Biochemist: The target is a bacterial Peptidase E: MPQLPSVTPPRRIVAFGGGGFSRFGRYSRLDDYVLGLPQKDHPRVLYLGTAGGDADPHIVLFYEAFSGRSRPSHLKLFGTPARSDWRPLIRDQDVIYVGGGNTANMLAIWRVHGMDQALREAWDDGVVLCGVSAGMNCWFECSVTDSFGLELSALRDGLGFLPGSVCPHYDGEERRRPVYQQLVADGLPAGIAVEDSAGIFYEETVLKEVVAEVDGRRAYRVELADGKITETVIPTRSLVSPPAPAAPPPPPAPQPQAPPAPR

The starting binder is a nanobody: QVQLVESGGGLVQPRGSLRLSCAASGFKFRFSFMSWYRQAPGKEREMVSTIDGSSSYTNYSDSVKGRFTISRDNAKNTVYLHMNSLKPEDTAVYYCNALIPLEDPWGQGTQVTVSS

Predicted starting complex, target first:
């Protein structure tokens, strides 16, 4: 059978404010959403646990959640005594899944090894990039992070594959909302706040939709307009329920009554 | 024009069996994760079972494991839920779902009633 002309899929990133297999194991609808994007049986999924120090318990959880429905693998960047050629492994994947942890540490280690360049090449070739928490942050120009201590702060040297800023865990950590809004008020680029168990899907550099694996979880556009911070809900599609029926249109405003007819 | 049409619901006695069907059209069924969900009156909708495109991965809620089996026929674009050992607690409207980006494909549902 002759091959049809090859068409490179658009560049795609799916980022979670929280959730995925670390929260829901093999029942994560966000992970299922990502696994559906390559349109293949048993897509190849590579886990990068760099933000979590390549901790074996996280790697075990990844394999428990992804075995049987994907061809999972992982790549450690910590503690290697010998060099290997891992670049073909990166390009050979259908999905690259970036775990949570310390965003700044991950980016530093990635830049030492050239992983940042390899990930951009993979993204350009149609590999789906995704991640949770730190694995959301890394794709953007700027993010809100706890990488530098107990206080939340800005990270301004993300990979910049996607424009603007991002804040994960928006509902799950009390300080996230007020800190992110203050950072944007003080000059951080406008961006997207994402709650736990919500995910944002980008094609190229354009946000295509927000999805959630727990009903009621959302994402918000956060920006400074006319000297004021605005937080605007982005329509969020539930992966576990149909949308609520549209509210009935509000009744028409009362029309002014005609004066009573004279008698 | 994504369509999912459930059928096969009905009234059944406890410990009885039913098979639900969901006919799908308007999307690439072969690679889509397909799921069954159910909703009892006054309760939130809950996952029942999920199956991948090749039928090599299936997932079940704890409440139905060992009693329900999900399957699919990719030639007929149809997903099935075979329900055995039915209990009154299984009474619900059962909905079919396809997990695809940028769509929200749910069927209209089919009622399953297990007499008490």
């Amino acid at each position: 059978m002759p091959q049809l002309p090859s068409v490179t899929p658009p560049r795609r990133i799916v980022a979670f404010g929280g959730g995925g297999f670390s929260r829901f194991g093999r029942y994560s609808r966000l992970d299922d959403y990502v696994l559906g994007l390559p349109q293949k049986d048993h897509p190849r999924v590579l886990y990068l646990g760099t933000a979590g120090g390549d901790a074996d318990p996280h790697i075990v959880l990844f394999y428990e959640a992804f075995s049987g429905r994907s061809r999972p693998s992982h790549l450690k960047l910590f503690g290697t005594p010998a060099r290997s050629d891992w670049r073909p492994l990166i390009r050979d994947q259908d999905v690259i899944y970036v775990g949570g942890g310390n965003t700044a540490n991950m980016l530093a280690i990635w830049r030492v090894h050239g992983m940042d360049q390899a990930l951009r090449e993979a993204w350009d070739d149609g590999v789906v990039l995704c991640g949770v928490s730190a694995g959301m942050n890394c794709w953007f120009e700027c993010s809100v992070t706890d990488s530098f201590g107990l206080e939340l702060s800005a990270l301004r040297d993300g990979l910049g594959f996607l424009p603007g800023s991002v804040c994960p865990h928006y509902d799950g950590e009390e300080r996230r909302r007020p800190v992110y809004q203050q950072l944007v008020a003080d000059g951080l680029p406008a961006g997207i706040a994402v709650e736990d168990s919500a995910g944002i899907f980008y094609e190229e550099t354009v946000l295509k939709e927000v999805v959630a694996e727990v009903d009621g979880r959302r994402a918000y556009r956060v920006e400074l307009a006319d000297g004021k911070i605005t937080e605007t809900v982005i329509p969020t599609r539930s992966l576990v329920s149909p949308p609520a029926p549209a509210a009935p249109p509000p009744p028409p405003a009362p029309q002014p009554q005609a004066p009573p007819a004279p008698r | 024009q994504v369509q999912l049409v459930e059928s096969g619901g009905g009234l059944v006695q406890p410990r009885g069996s039913l098979r639900l069907s969901c006919a799908a059209s308007g999307f690439k069924f072969r690679f889509s994760f397909m799921s069954w969900y159910r909703q009892a009156p006054g309760k939130e909708r809950e996952m029942v079972s999920t199956i991948d495109g090749s039928s090599s991965y299936t997932n079940y809620s704890d409440s139905v494991k060992g009693r329900f089996t999900i399957s699919r026929d990719n030639a007929k674009n149809t997903v099935y839920l075979h329900m055995n050992s039915l209990k009154p607690e299984d009474t619900a409207v059962y909905y079919c779902n396809a997990l695809i980006p940028l769509e929200d494909p749910w069927g209209q549902g089919t009622q399953v009633t297990v007499s008490s």

Where do they meet?

Structural biologist: The site spans the target's helical residues between R29 and L37, loops around R26, D41 and G68, a strand carrying K208 and E209, and the stretch from R237 to P243. All three nanobody CDRs take part, along with some framework residues. Numbering is sequential along each chain. The structures and every gain or loss in binding are computed, with no measurement to confirm them.

Biochemist: What does E103Q do in the nanobody's CDR3?

Structural biologist: It is predicted to be harmless, with no real gain, so the starting sequence remains the working design. Both glutamate and glutamine hydrogen-bond to the target's R237 through their backbone, which suggests the negative charge is dispensable.

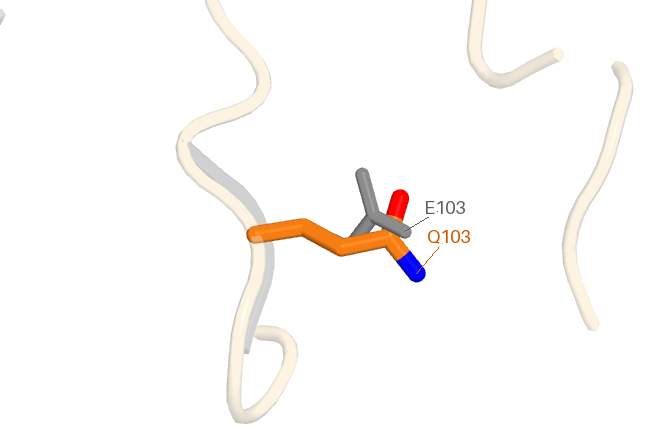
E103Q is shown with the old side chain gray and the new one orange; target residues, blue in these close-ups, are too distant to be drawn here. Each close-up shows one of several predicted models, with close polar atoms joined by dashes; the text counts only contacts that most of the models share.

Biochemist: What about S54P, in CDR2?

Structural biologist: That variant ranks higher and becomes the working design. Serine rests against the target's D41, while proline reaches H42 as well. Its ring may offer a better packing surface, and its restricted backbone may steady the loop.

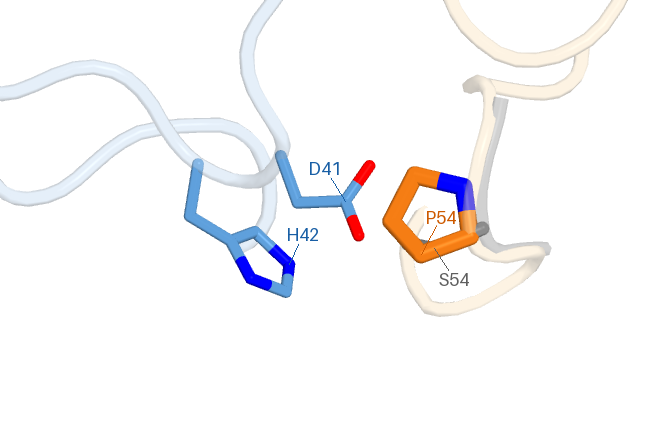
S54P is shown with the target's D41 and H42.

Biochemist: And D104R, in CDR3?

Structural biologist: It scores far below the working design. Arginine lies against the target's R237 and P243, as aspartate does, but puts a long, positive side chain beside another arginine, which is probably unfavorable. Elsewhere, the binder's F33 and Y37 lose their packing against the target's R69 and R29, respectively.

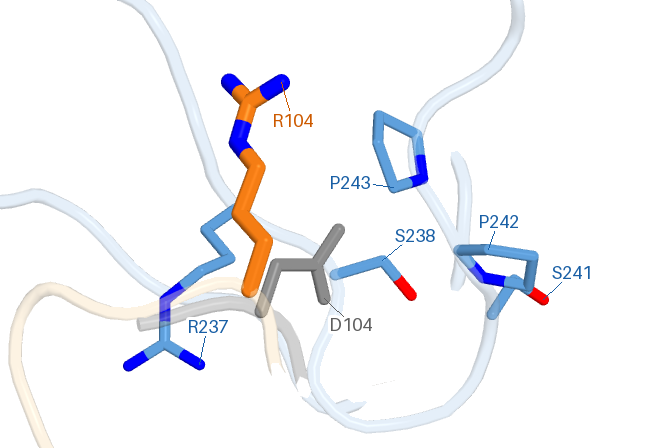
D104R is shown with the target's R237, S238, S241, P242 and P243.

Biochemist: How does P101N fare in the same loop?

Structural biologist: It is predicted to destabilize the complex severely. Proline sits against Y33 and L37 on the target's helix, a hydrophobic patch that suits a compact, nonpolar ring. The asparagine variant cannot be placed reliably, so its contacts are unknown; losing proline's shape and rigidity is a plausible cause.

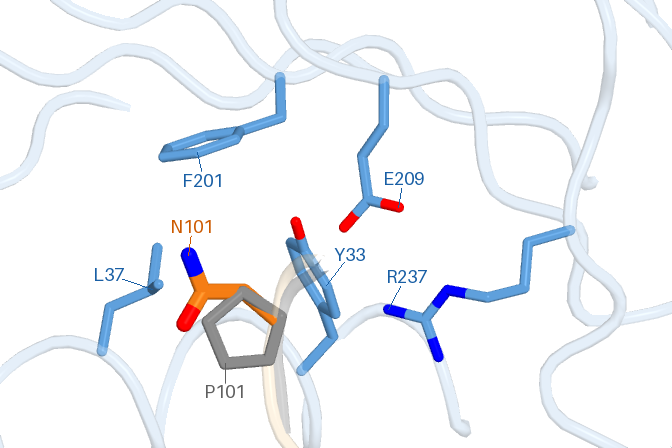
P101N is shown with the target's Y33, L37, F201, E209 and R237.

Biochemist: What happens with L99F, also in CDR3?

Structural biologist: The variant ranks far lower. Leucine nestles among the target's R29, D32 and Y33. Phenylalanine is hydrophobic too, but its broad, flat ring may not fit that space. This is only an inference, because the modelled binding arrangement is uncertain.

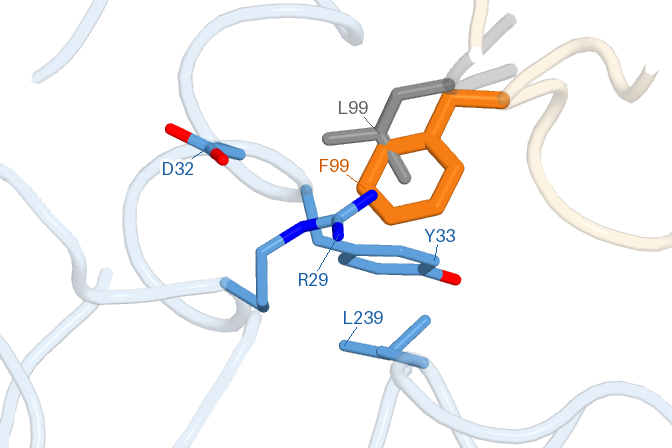
L99F is shown with the target's R29, D32, Y33 and L239.

Biochemist: Back in CDR2, what does Y57L do?

Structural biologist: It scores below the working design. Tyrosine lies against the target's R26, G68 and R69 and hydrogen-bonds to the R26 backbone, whereas leucine only grazes these residues. The binder's D52 gains a salt bridge with the target's R69, but its S35 and Y37 lose their hydrogen bonds to R29. Leucine probably covers this surface less well than a ring does.

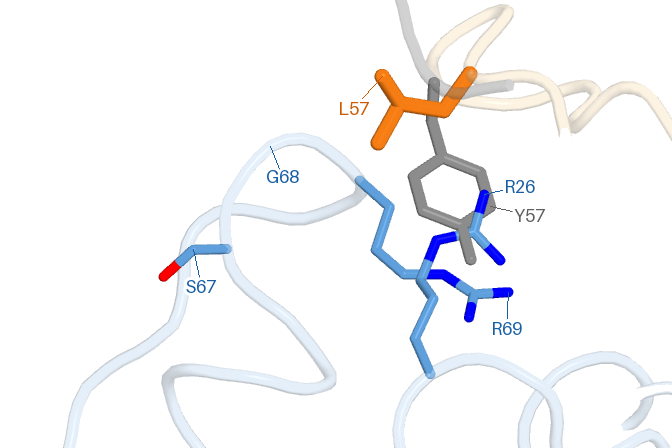
Y57L is shown with the target's R26, S67, G68 and R69.

Biochemist: And S56V, next door?

Structural biologist: The prediction is that it is very harmful. Serine hydrogen-bonds to the target's H42, while valine makes only glancing contact with H42, G68 and R69. A branched, nonpolar side chain cannot replace a hydroxyl, so the position seems to need a small hydrogen-bonding group.

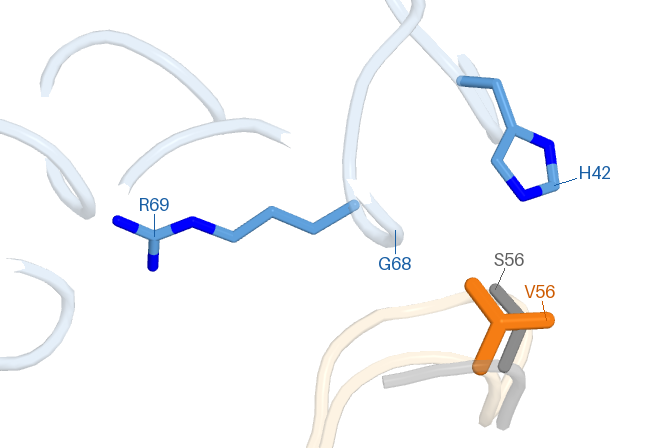
S56V is shown with the target's H42, G68 and R69.

Biochemist: How does Y57Q compare?

Structural biologist: It ranks far lower than the working design. Glutamine merely brushes the target's R26, S67, G68 and R69, giving up tyrosine's packing and hydrogen bond. The salt bridge from the binder's D52 to R69 appears again without rescuing the variant. A flexible polar chain looks like a poor substitute for the ring.

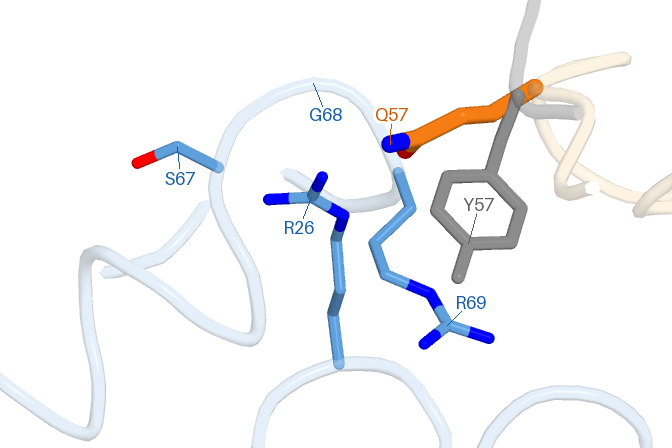
Y57Q is shown with the target's R26, S67, G68 and R69, with the old binder laid onto the new pose.

Biochemist: What about D104Y in CDR3?

Structural biologist: A large destabilization of the complex is predicted. Tyrosine keeps aspartate's contacts with the target's R237 and P243, and the binder's Y37 stops packing against R29, which hardly explains so large a drop. Taken with D104R, it suggests that small size, negative charge or both matter beside R237.

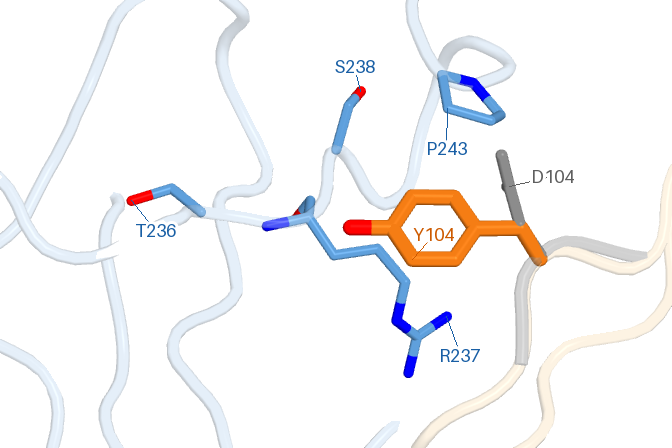
D104Y is shown with the target's T236, R237, S238 and P243, with the old binder laid onto the new pose.

Biochemist: What does N59W do in CDR2?

Structural biologist: It scores far below the working design. Asparagine hydrogen-bonds to the target's R26 and packs against R26 and Y27; tryptophan keeps only the Y27 contact. The binder's S35 and Y37 also lose their hydrogen bonds to R29. Although CDR2 gains contacts with the target's H42 and R69, the bulky ring appears to disrupt a close polar fit.

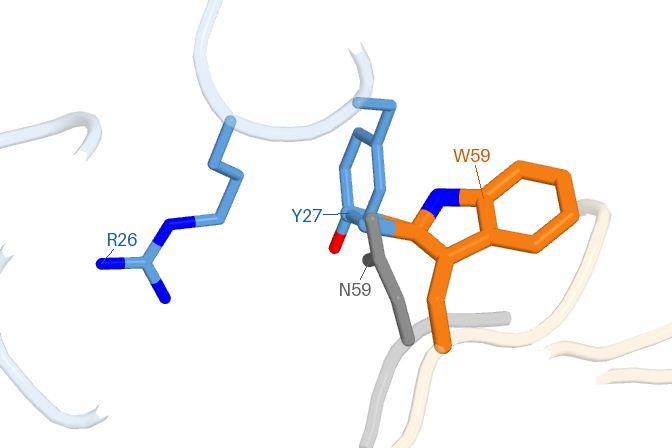
N59W is shown with the target's R26 and Y27.

Biochemist: And E103D, in CDR3?

Structural biologist: This mutation is predicted to be very harmful. The backbone hydrogen bond to the target's R237 gives way to a faint contact, and the binder's F33, Y37 and M47 lose packing elsewhere. Since glutamine is tolerated, length seems to matter more than charge, perhaps because the shorter aspartate favors a different loop shape.

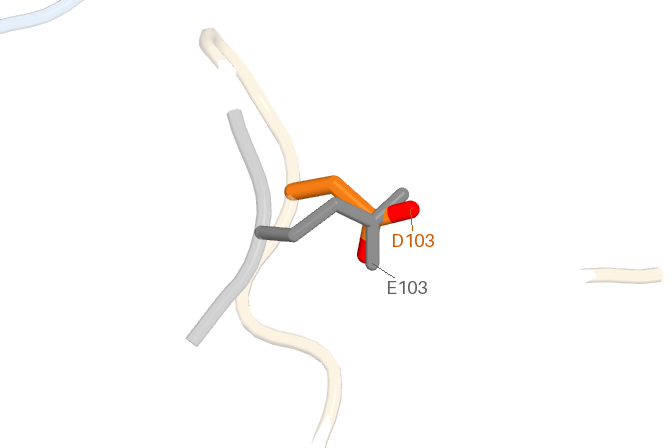
E103D is shown with no target residue near enough to be drawn.

Biochemist: How does Y57F fare in CDR2?

Structural biologist: It ranks higher, so the working design now carries S54P+Y57F. Phenylalanine gives up the hydrogen bond to the target's R26 backbone but keeps the packing against R26, G68 and R69. Alongside the leucine and glutamine results, this points to the aromatic ring as what counts, since flat rings lie well against arginine and glycine. The contacts don't explain why removing the hydroxyl helps.

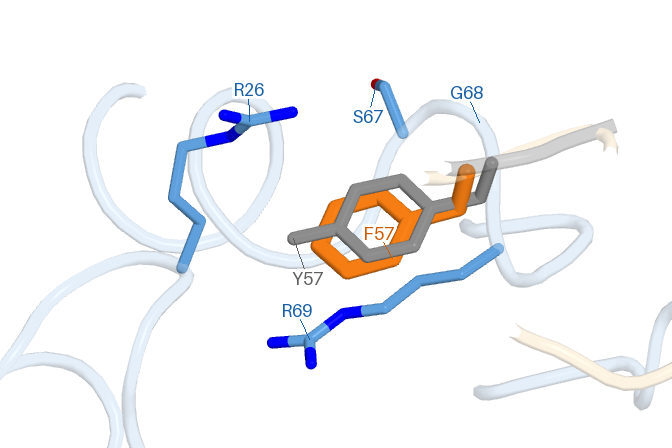
Y57F is shown with the target's R26, S67, G68 and R69.

Biochemist: What happens with S56D?

Structural biologist: It is predicted to destabilize the complex greatly. In the current working design, serine hydrogen-bonds to the target's H42 and the backbone of G68, while aspartate holds no lasting contact. The binder's S35 and Y37 lose their bonds to R29 too. Like valine, aspartate is larger and lacks a hydroxyl, so polarity alone seems insufficient.

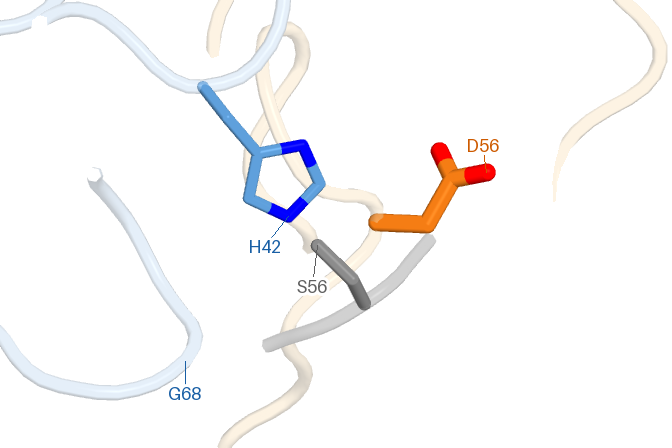
S56D is shown with the target's H42 and G68.

Biochemist: And P101H, in CDR3?

Structural biologist: That variant scores far below the working design. Histidine still touches the target's Y33 and L37, but the binder's L99 loses contact with the target's L239, and its Y37 no longer packs against R29. With asparagine also ranking lower, proline may both suit the hydrophobic patch and shape the loop for its neighbors.

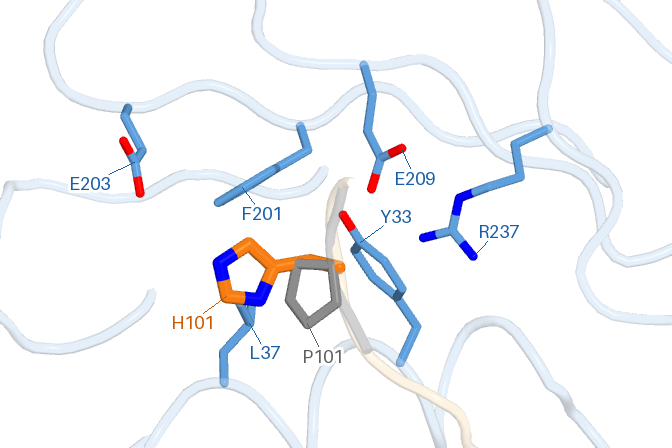
P101H is shown with the target's Y33, L37, F201, E203, E209 and R237.

Biochemist: What does F31Y do in CDR1?

Structural biologist: It ranks about level, and the working design keeps phenylalanine. Either ring rests against the target's Q39 and K40, and the added hydroxyl finds no new partner. The binder's Y37 loses its packing against R29 here too, so that change alone need not signal harm.

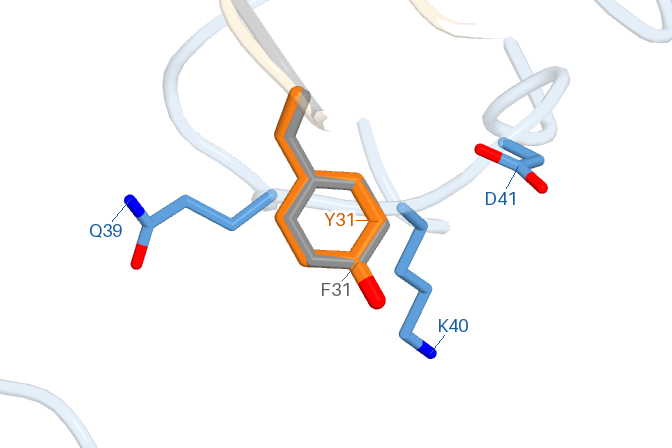
F31Y is shown with the target's Q39, K40 and D41.

Biochemist: What about P54S, restoring serine in CDR2?

Structural biologist: It ranks lower, so proline stays. Serine keeps the contact with the target's D41 but loses H42. This mirrors S54P and suggests that proline's benefit persists with F57 present.

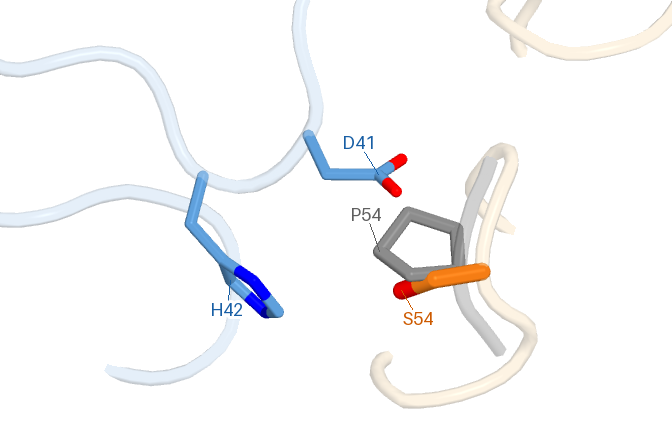
P54S is shown with the target's D41 and H42.

Biochemist: Which design comes out best overall?

Structural biologist: S54P+Y57F, which scores far above the start and has a confidently predicted interface. Its sequence is: QVQLVESGGGLVQPRGSLRLSCAASGFKFRFSFMSWYRQAPGKEREMVSTIDGPSSFTNYSDSVKGRFTISRDNAKNTVYLHMNSLKPEDTAVYYCNALIPLEDPWGQGTQVTVSS

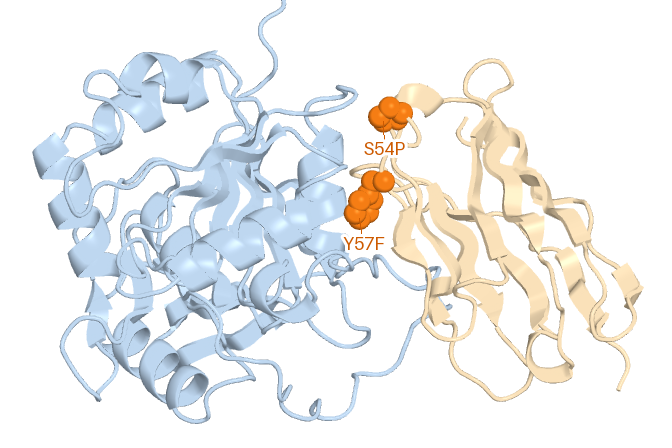
The final complex has the target in pale blue, the binder in pale orange and the side chains that differ from the start as orange spheres.

Biochemist: So what does this target want from a binder?

Structural biologist: In CDR2, the predictions favor proline at 54 against the target's D41 and H42, and an aromatic ring at 57, preferably phenylalanine, against R26, G68 and R69. They also favor small hydrogen-bonding side chains, with serine at 56 facing H42 and asparagine at 59 facing R26.

In CDR3, they favor leucine at 99 and proline at 101 against the target's helix, with glutamate or glutamine at 103 and aspartate at 104 near R237. In CDR1, either phenylalanine or tyrosine serves at 31. The binder's R30 forms a salt bridge with the target's D41, and its S35, Y37 and N97 hydrogen-bond to R29, though these positions are not varied.

The predictions argue against extra bulk at 56, 59, 99 and 104, against shortening 103, and against giving up the ring at 57 or the proline at 54 or 101.